# Reviewing a minibinder for FabZ

The starting design is a 94-residue helical minibinder against FabZ, the 3-hydroxyacyl-[acyl-carrier-protein] dehydratase of Shewanella denitrificans.

Target: MSNQLNTMDIKEILKYLPHRYPFLLIDRVLDFTRGESLHAIKNVTINEPFFQGHFPVQPVMPGVLILEAMAQATGLLAFKTMSEEPSPNVLYYFAGIDKARFKRVVGPGDQIHFHVKMIKERRGIGVFIGEAYVDGELACSAEIMCARREISK

Starting design: GEEDRETARGFVRFFRSLIRILFSLRNNEDFPDEEDRREFFREFKLLFRAYMRNFGADPEEIREFLSRLLNAIDESIEDAEELLEEFVEAVFSQ

Co-folded model of the target and the binder:
């Protein structure tokens, strides 16, 4: 049992994150350990909506969106750590960031690997260290706070 | 209807996150360059225009809103978030 990877495909991710096209930026979870860590990916293609209307000579994924995707990954870990089952009335969202560093450009054809680790949690606020890798190279790192929120319908 | 309200909530959720990221980055010692900050604001504006045009928002209203929003981000993140919610709700109520 402990040798099995805890994966989440897009159908499972949609149960935990309220984000939909074009706002959902996590394609797949490759593994997670409750209360500890999560490994997720995003495939960056030339057809991303954030390249729409922008035809610079070199399409570049905005750094702010790398951080947003990282925050969505922390939200998945937070939810899996603090809740046993999905709930349509609860979400975990970005509340703050510190120590952000950008080390390389991310563009079409890249697969981003997000590694997020929970370092503490208090009163529905989780603090995480997140790293984003492309081709084994660190592209971005940050400390992220994620907060629990009940959504009204 | 309800689909429009759900879409509006998704919009507000997404761009609120981006506003909070932009606000947090203004205090980041490892990302202090004014040129880099302007680049992130430029990317935010381009994203917002592209996404809001897909919902039929008037380009002049988008431009006016973005000017007000970016000024508010530097002074009060709560005011910036309120401006965002009001603008998105107005677009989807038309």

The binder's first helix runs from the target loop around His19 and Phe23, across the helix bearing Val64, Leu65 and Glu68, to the strand at Phe94 and Ile97. The following binder loop reaches the target's Arg101 and Phe102, and the second helix lies against the target's Phe50, Gln52 and Pro62 to Leu65.

All structures and effects here are computed, and none is measured by experiment. Each step mutates the best design so far, called the template.

## Step 1: F40L

The F40L variant is predicted to engage the target more strongly than the starting design does. Leucine, on the second helix, touches the same target residues as phenylalanine: Gly63, Val64 and Phe102. The smaller, more flexible side chain probably fits this hydrophobic site more comfortably. F40L enters the template.

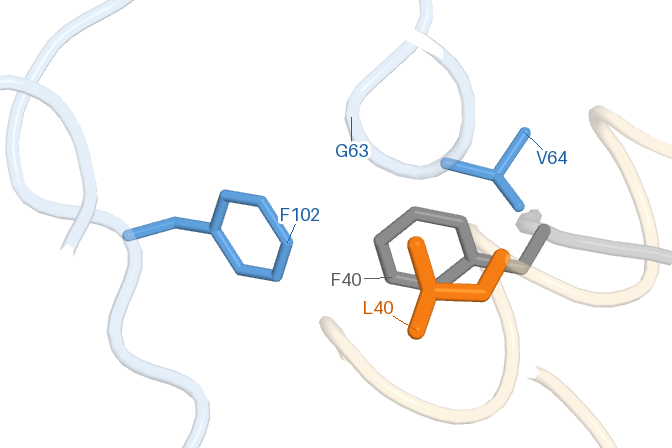
F40L beside the target's Gly63, Val64 and Phe102, with the old side chain gray, the new one orange and target residues blue. Dashes in these pictures mark polar contacts in a single prediction; the text counts only contacts that most of the models share.

## Step 2: F14Q+D36R

F14Q+D36R weakens predicted affinity, and the template stays. On the first helix, Gln14 still meets the target's Phe23 but trades Leu65 for Glu68. On the second, Arg36 rests against the target's Phe102, which aspartate only grazes. Lost hydrophobic packing or the charge reversal could be responsible.

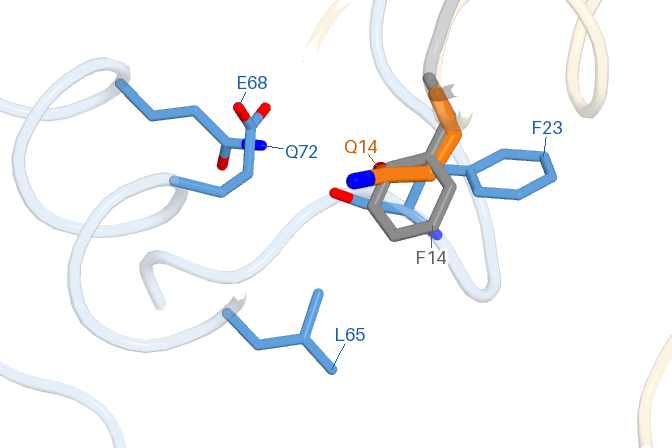
F14Q with the target's Phe23, Leu65, Glu68 and Gln72.

## Step 3: R20I+L46F

Against the template, R20I+L46F is computed to bind more strongly. Ile20, on the first helix, keeps arginine's contact with the target's Phe94, a natural partner for a nonpolar side chain. On the second helix, Leu46 hardly reaches the target's Gly53 and Leu46's replacement ring covers Phe50, Gln52, Gly53 and His54. Either change could explain the gain, and both are kept.

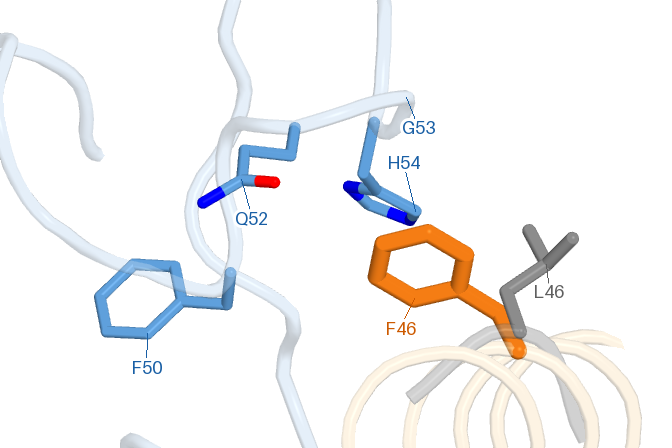
L46F with the target's Phe50, Gln52, Gly53 and His54.

## Step 4: R13L+F14H

It would seem that R13L+F14H leaves predicted affinity lower. Leu13 lies on the target's Pro18 and His19 just as arginine does. His14 retains the target's Phe23 and Glu68 but loses Leu65, so the smaller, more polar ring is a possible cause. Neither mutation is kept.

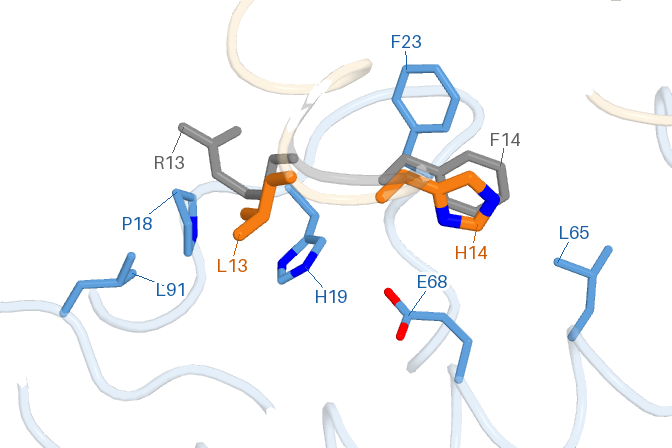
R13L+F14H with the target's Pro18, His19, Phe23, Leu65, Glu68 and Leu91.

## Step 5: G10Q

The G10Q variant is expected to engage the target about as strongly as the template does. Glycine, early in the first helix, only brushes the target's Phe23. Glutamine lies against His19, Arg20 and Phe23 of the target and hydrogen-bonds to its backbone at Pro18 and Arg20. The cost of shedding water from the amide may offset these contacts. The template stays.

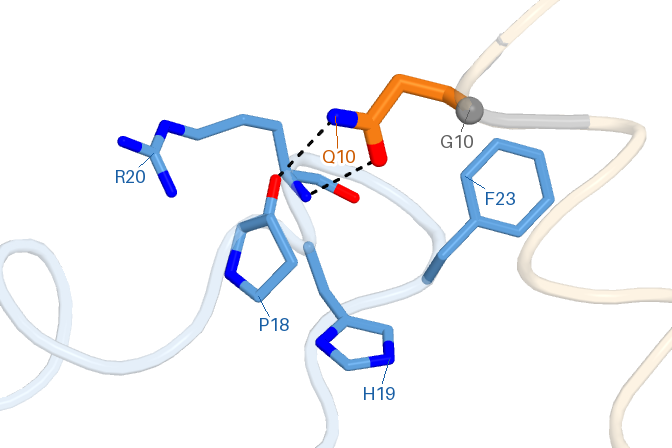
G10Q with the target's Pro18, His19, Arg20 and Phe23.

## Step 6: G10Q+F14H+L25I

G10Q+F14H+L25I improves predicted affinity, and all three join the template. Gln10 repeats its backbone hydrogen bonds. His14 keeps the target's Phe23 while giving up Leu65 and Glu68, and Ile25, late in the first helix, keeps Ile97 while giving up Ala100. Elsewhere, the binder's Ile20 gains the target's Ala95, and Leu40 gains Gly63 and Leu67.

Since G10Q alone is neutral and F14H was part of a weaker pair, the benefit may come from L25I or from the combination.

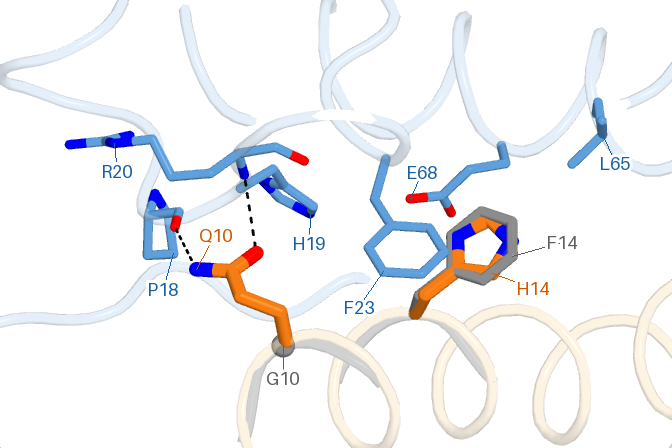
G10Q+F14H with the target's Pro18, His19, Arg20, Phe23, Leu65 and Glu68.

## Step 7: R13L+F23S+E75R

R13L+F23S+E75R and the template are roughly equivalent in modelled binding. Leu13 again takes over arginine's contacts with the target's Pro18 and His19. Binder positions 23 and 75, on the first and third helices, have no lasting target contact before or after. Nothing is carried forward.

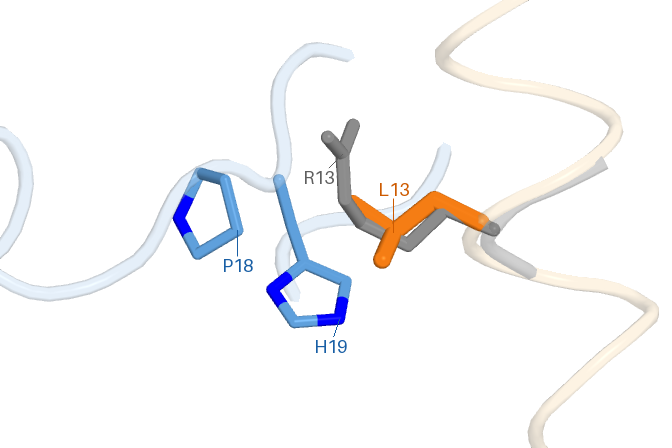
R13L beside the target's Pro18 and His19.

## Step 8: H14F+N28D+F46H

H14F+N28D+F46H appears to leave predicted affinity about where it was. Phe14 regains the target's Leu65 and Glu68. In the binder's loop, Asp28 exchanges a hydrogen bond to the target's Asp98 for an uneasy pairing of negative charges, but adds a salt bridge to Arg101 and a hydrogen bond to the Lys99 backbone. His46 keeps a ring on the target's Gly53 and His54 and bonds to the Gln52 backbone. Gains and losses may cancel, and the template stays.

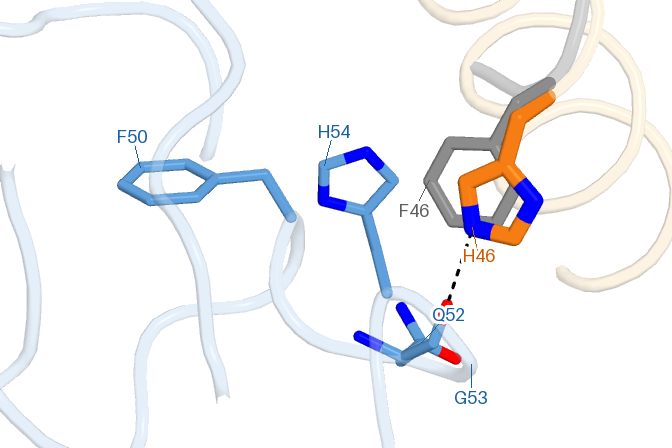
F46H with the target's Phe50, Gln52, Gly53 and His54.

## Step 9: L40F

The L40F variant is predicted to engage the target far less strongly than the template does. Phenylalanine keeps the target's Gly63, Val64 and Phe102 but misses Leu67. The binder's Ile25, Pro32 and Asp36 also lose their respective partners, Ile97, Arg101 and Phe102. Together with step 1, this suggests that the ring is too bulky and disturbs its neighbors. Leu40 stays.

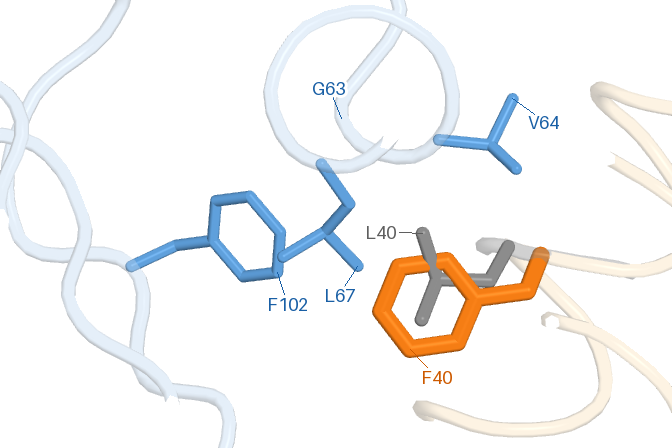
L40F with the target's Gly63, Val64, Leu67 and Phe102.

## Step 10: I19L

I19L leaves predicted affinity essentially as is, and is not kept. Neither side chain at this first-helix position touches the target consistently, so a conservative swap plausibly matters little.

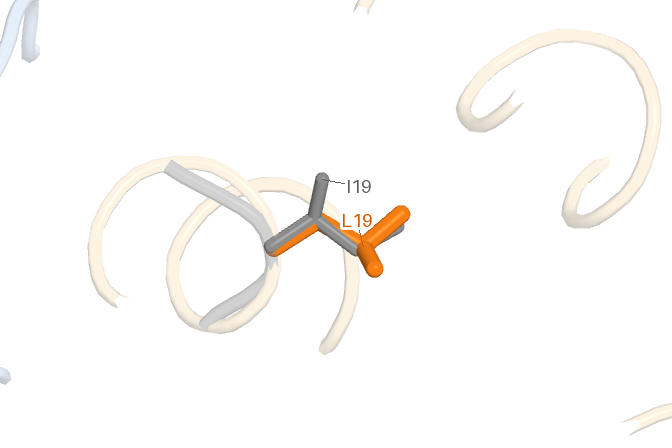
I19L, with no target residue near enough to be drawn.

## Step 11: R13L+D36M

Compared with the template, R13L+D36M is about equivalent in computed binding. Leu13 stays on the target's Pro18 and His19, and Met36 replaces aspartate against Phe102. Neither charge looks essential, though going nonpolar brings no evident benefit. The template is unchanged.

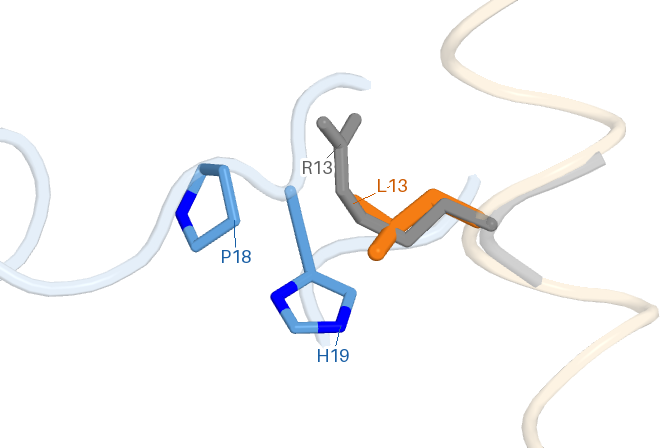
R13L against the target's Pro18 and His19.

## Step 12: D36W

It would seem that D36W lowers predicted affinity, so Asp36 stays. Tryptophan touches the target's Phe102, as aspartate does, while the binder's Asp30 moves near the like-charged target Asp98 and Leu40 loses Leu67. That last loss also accompanies the neutral step 11, so it is not enough to explain the result. The rigid indole may fit less well than flexible methionine.

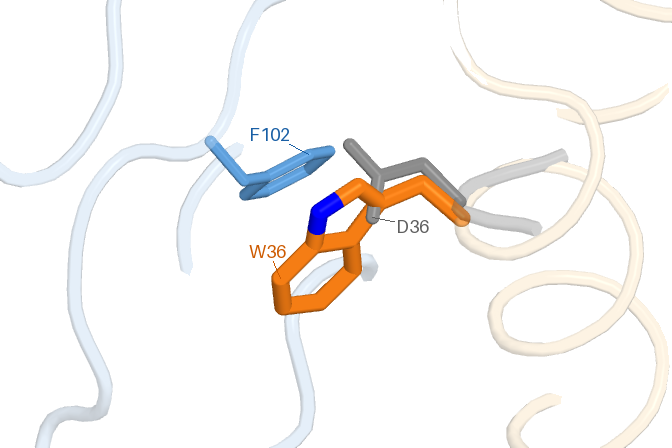
D36W beside the target's Phe102.

## Step 13: D36M+A50L

The D36M+A50L variant is modelled to engage the target about as strongly as the template does. Met36 again rests on the target's Phe102. Further along the second helix, Leu50 reaches the target's Gln52, where alanine has no stable contact, but a polar partner probably offers leucine little. Neither mutation is kept.

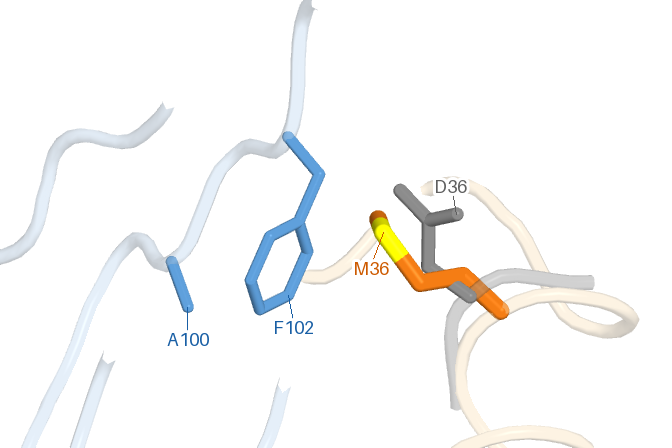
D36M with the target's Ala100 and Phe102.

## Step 14: S24N+A90E

S24N+A90E weakens expected affinity and is dropped. Ser24, on the first helix, hydrogen-bonds to the backbone of the target's Ile97, whereas asparagine lies against Gly96 and Ile97 without that bond. The binder's Ile20 and Ile25 also lose their contacts with Ala95 and Ile97. Position 90, on the fourth helix, holds no target contact in either form, making S24N the likelier cause.

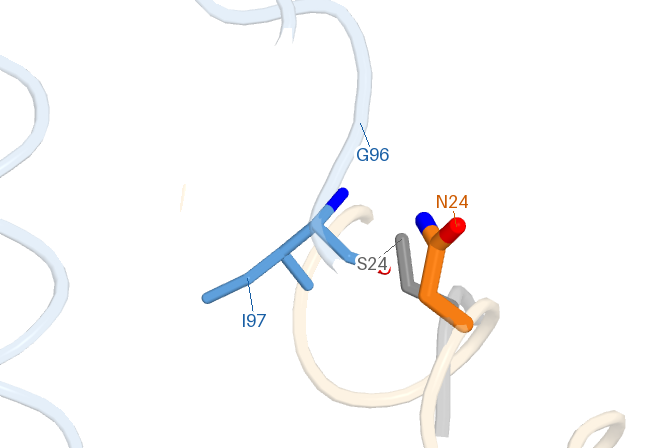
S24N with the target's Gly96 and Ile97.

## Step 15: S24A+D36N+F46V

Against the template, S24A+D36N+F46V is far weaker in predicted binding. Ala24 still touches the target's Ile97 but has no hydroxyl for the backbone bond. Asn36 nearly loses the target's Phe102, and Val46 keeps Gly53 but not His54. Any of these losses could contribute, and the template stays.

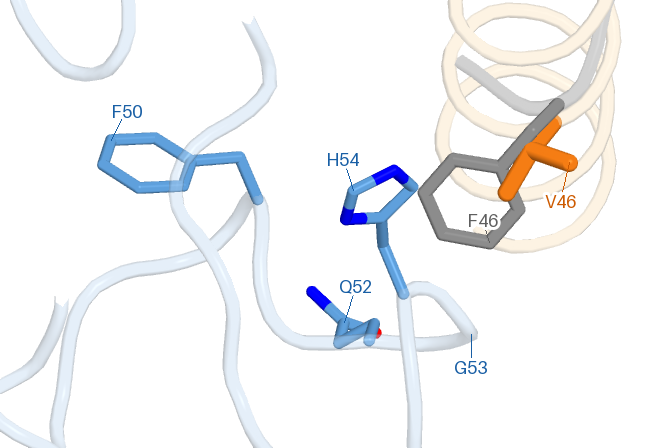
F46V with the target's Phe50, Gln52, Gly53 and His54.

## Step 16: E39D+E43Q+L47M

E39D+E43Q+L47M, all on the second helix, appears to leave predicted affinity much lower. Asp39 loses glutamate's faint contact with the target's His54. Gln43 preserves the contact with the target's Pro62 and the hydrogen bonds to the Gly63 and Val64 backbone, and adds His54. Met47 keeps the target's Leu65 and adds Pro62.

These contacts do not explain the drop. Glutamate's charge may suit the backbone amides at the start of the target helix, or methionine may fit poorly. None is kept.

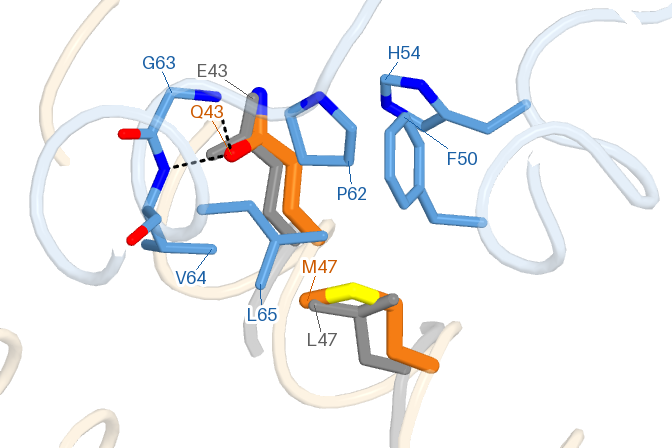
E43Q+L47M with the target's Phe50, His54, Pro62, Gly63, Val64 and Leu65.

## Step 17: L47V

The L47V variant is predicted to engage the target far less strongly than the template does. Valine still meets the target's Leu65 and adds Pro62, so no lost partner accounts for this. Shape probably matters: valine is shorter than leucine and less suited to a helix. Leu47 stays.

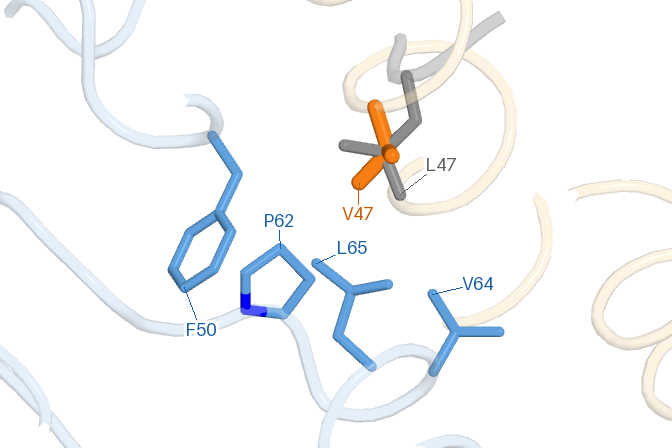
L47V with the target's Phe50, Pro62, Val64 and Leu65.

## The resulting design

The best design is the template from step 6, carrying G10Q+F14H+R20I+L25I+F40L+L46F. It is predicted to bind far better than the starting design, and its interface is modelled with confidence.

Final design: GEEDRETARQFVRHFRSLIIILFSIRNNEDFPDEEDRRELFREFKFLFRAYMRNFGADPEEIREFLSRLLNAIDESIEDAEELLEEFVEAVFSQ

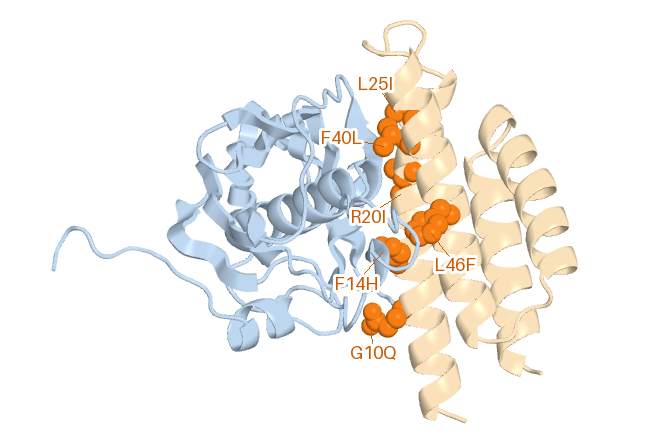
The whole final complex, with the target pale blue, the binder pale orange and side chains that differ from the start as orange spheres.

## What FabZ wants from a binder

The predictions favor a closely fitted aliphatic center on the target's Gly63 to Leu67. The clearest evidence is for leucine at binder positions 40 and 47, each tested by single mutation. The binder's Leu18 and Ile21 pack on the same helix, though neither is varied.

Around that center, the predictions lean toward two polar anchors on the target backbone: Ser24 to Ile97, and Glu43 to Gly63 and Val64. They also favor a ring at binder position 46 over the target's Gly53 and His54, and isoleucines at 20 and 25 against its strand. Gln10 and His14 fit together near the target's Phe23. All of these preferences rest on combined mutations and are less certain.

Binder positions 13, 19 and 50 tolerate leucine, and 36 tolerates methionine, without predicted gain. The changes to avoid are phenylalanine at 40, valine at 47 and tryptophan at 36, and probably also losing the hydroxyl at 24, the charge at 43 or the ring at 46. Throughout, the predictions favor a good fit over simply touching more of the target.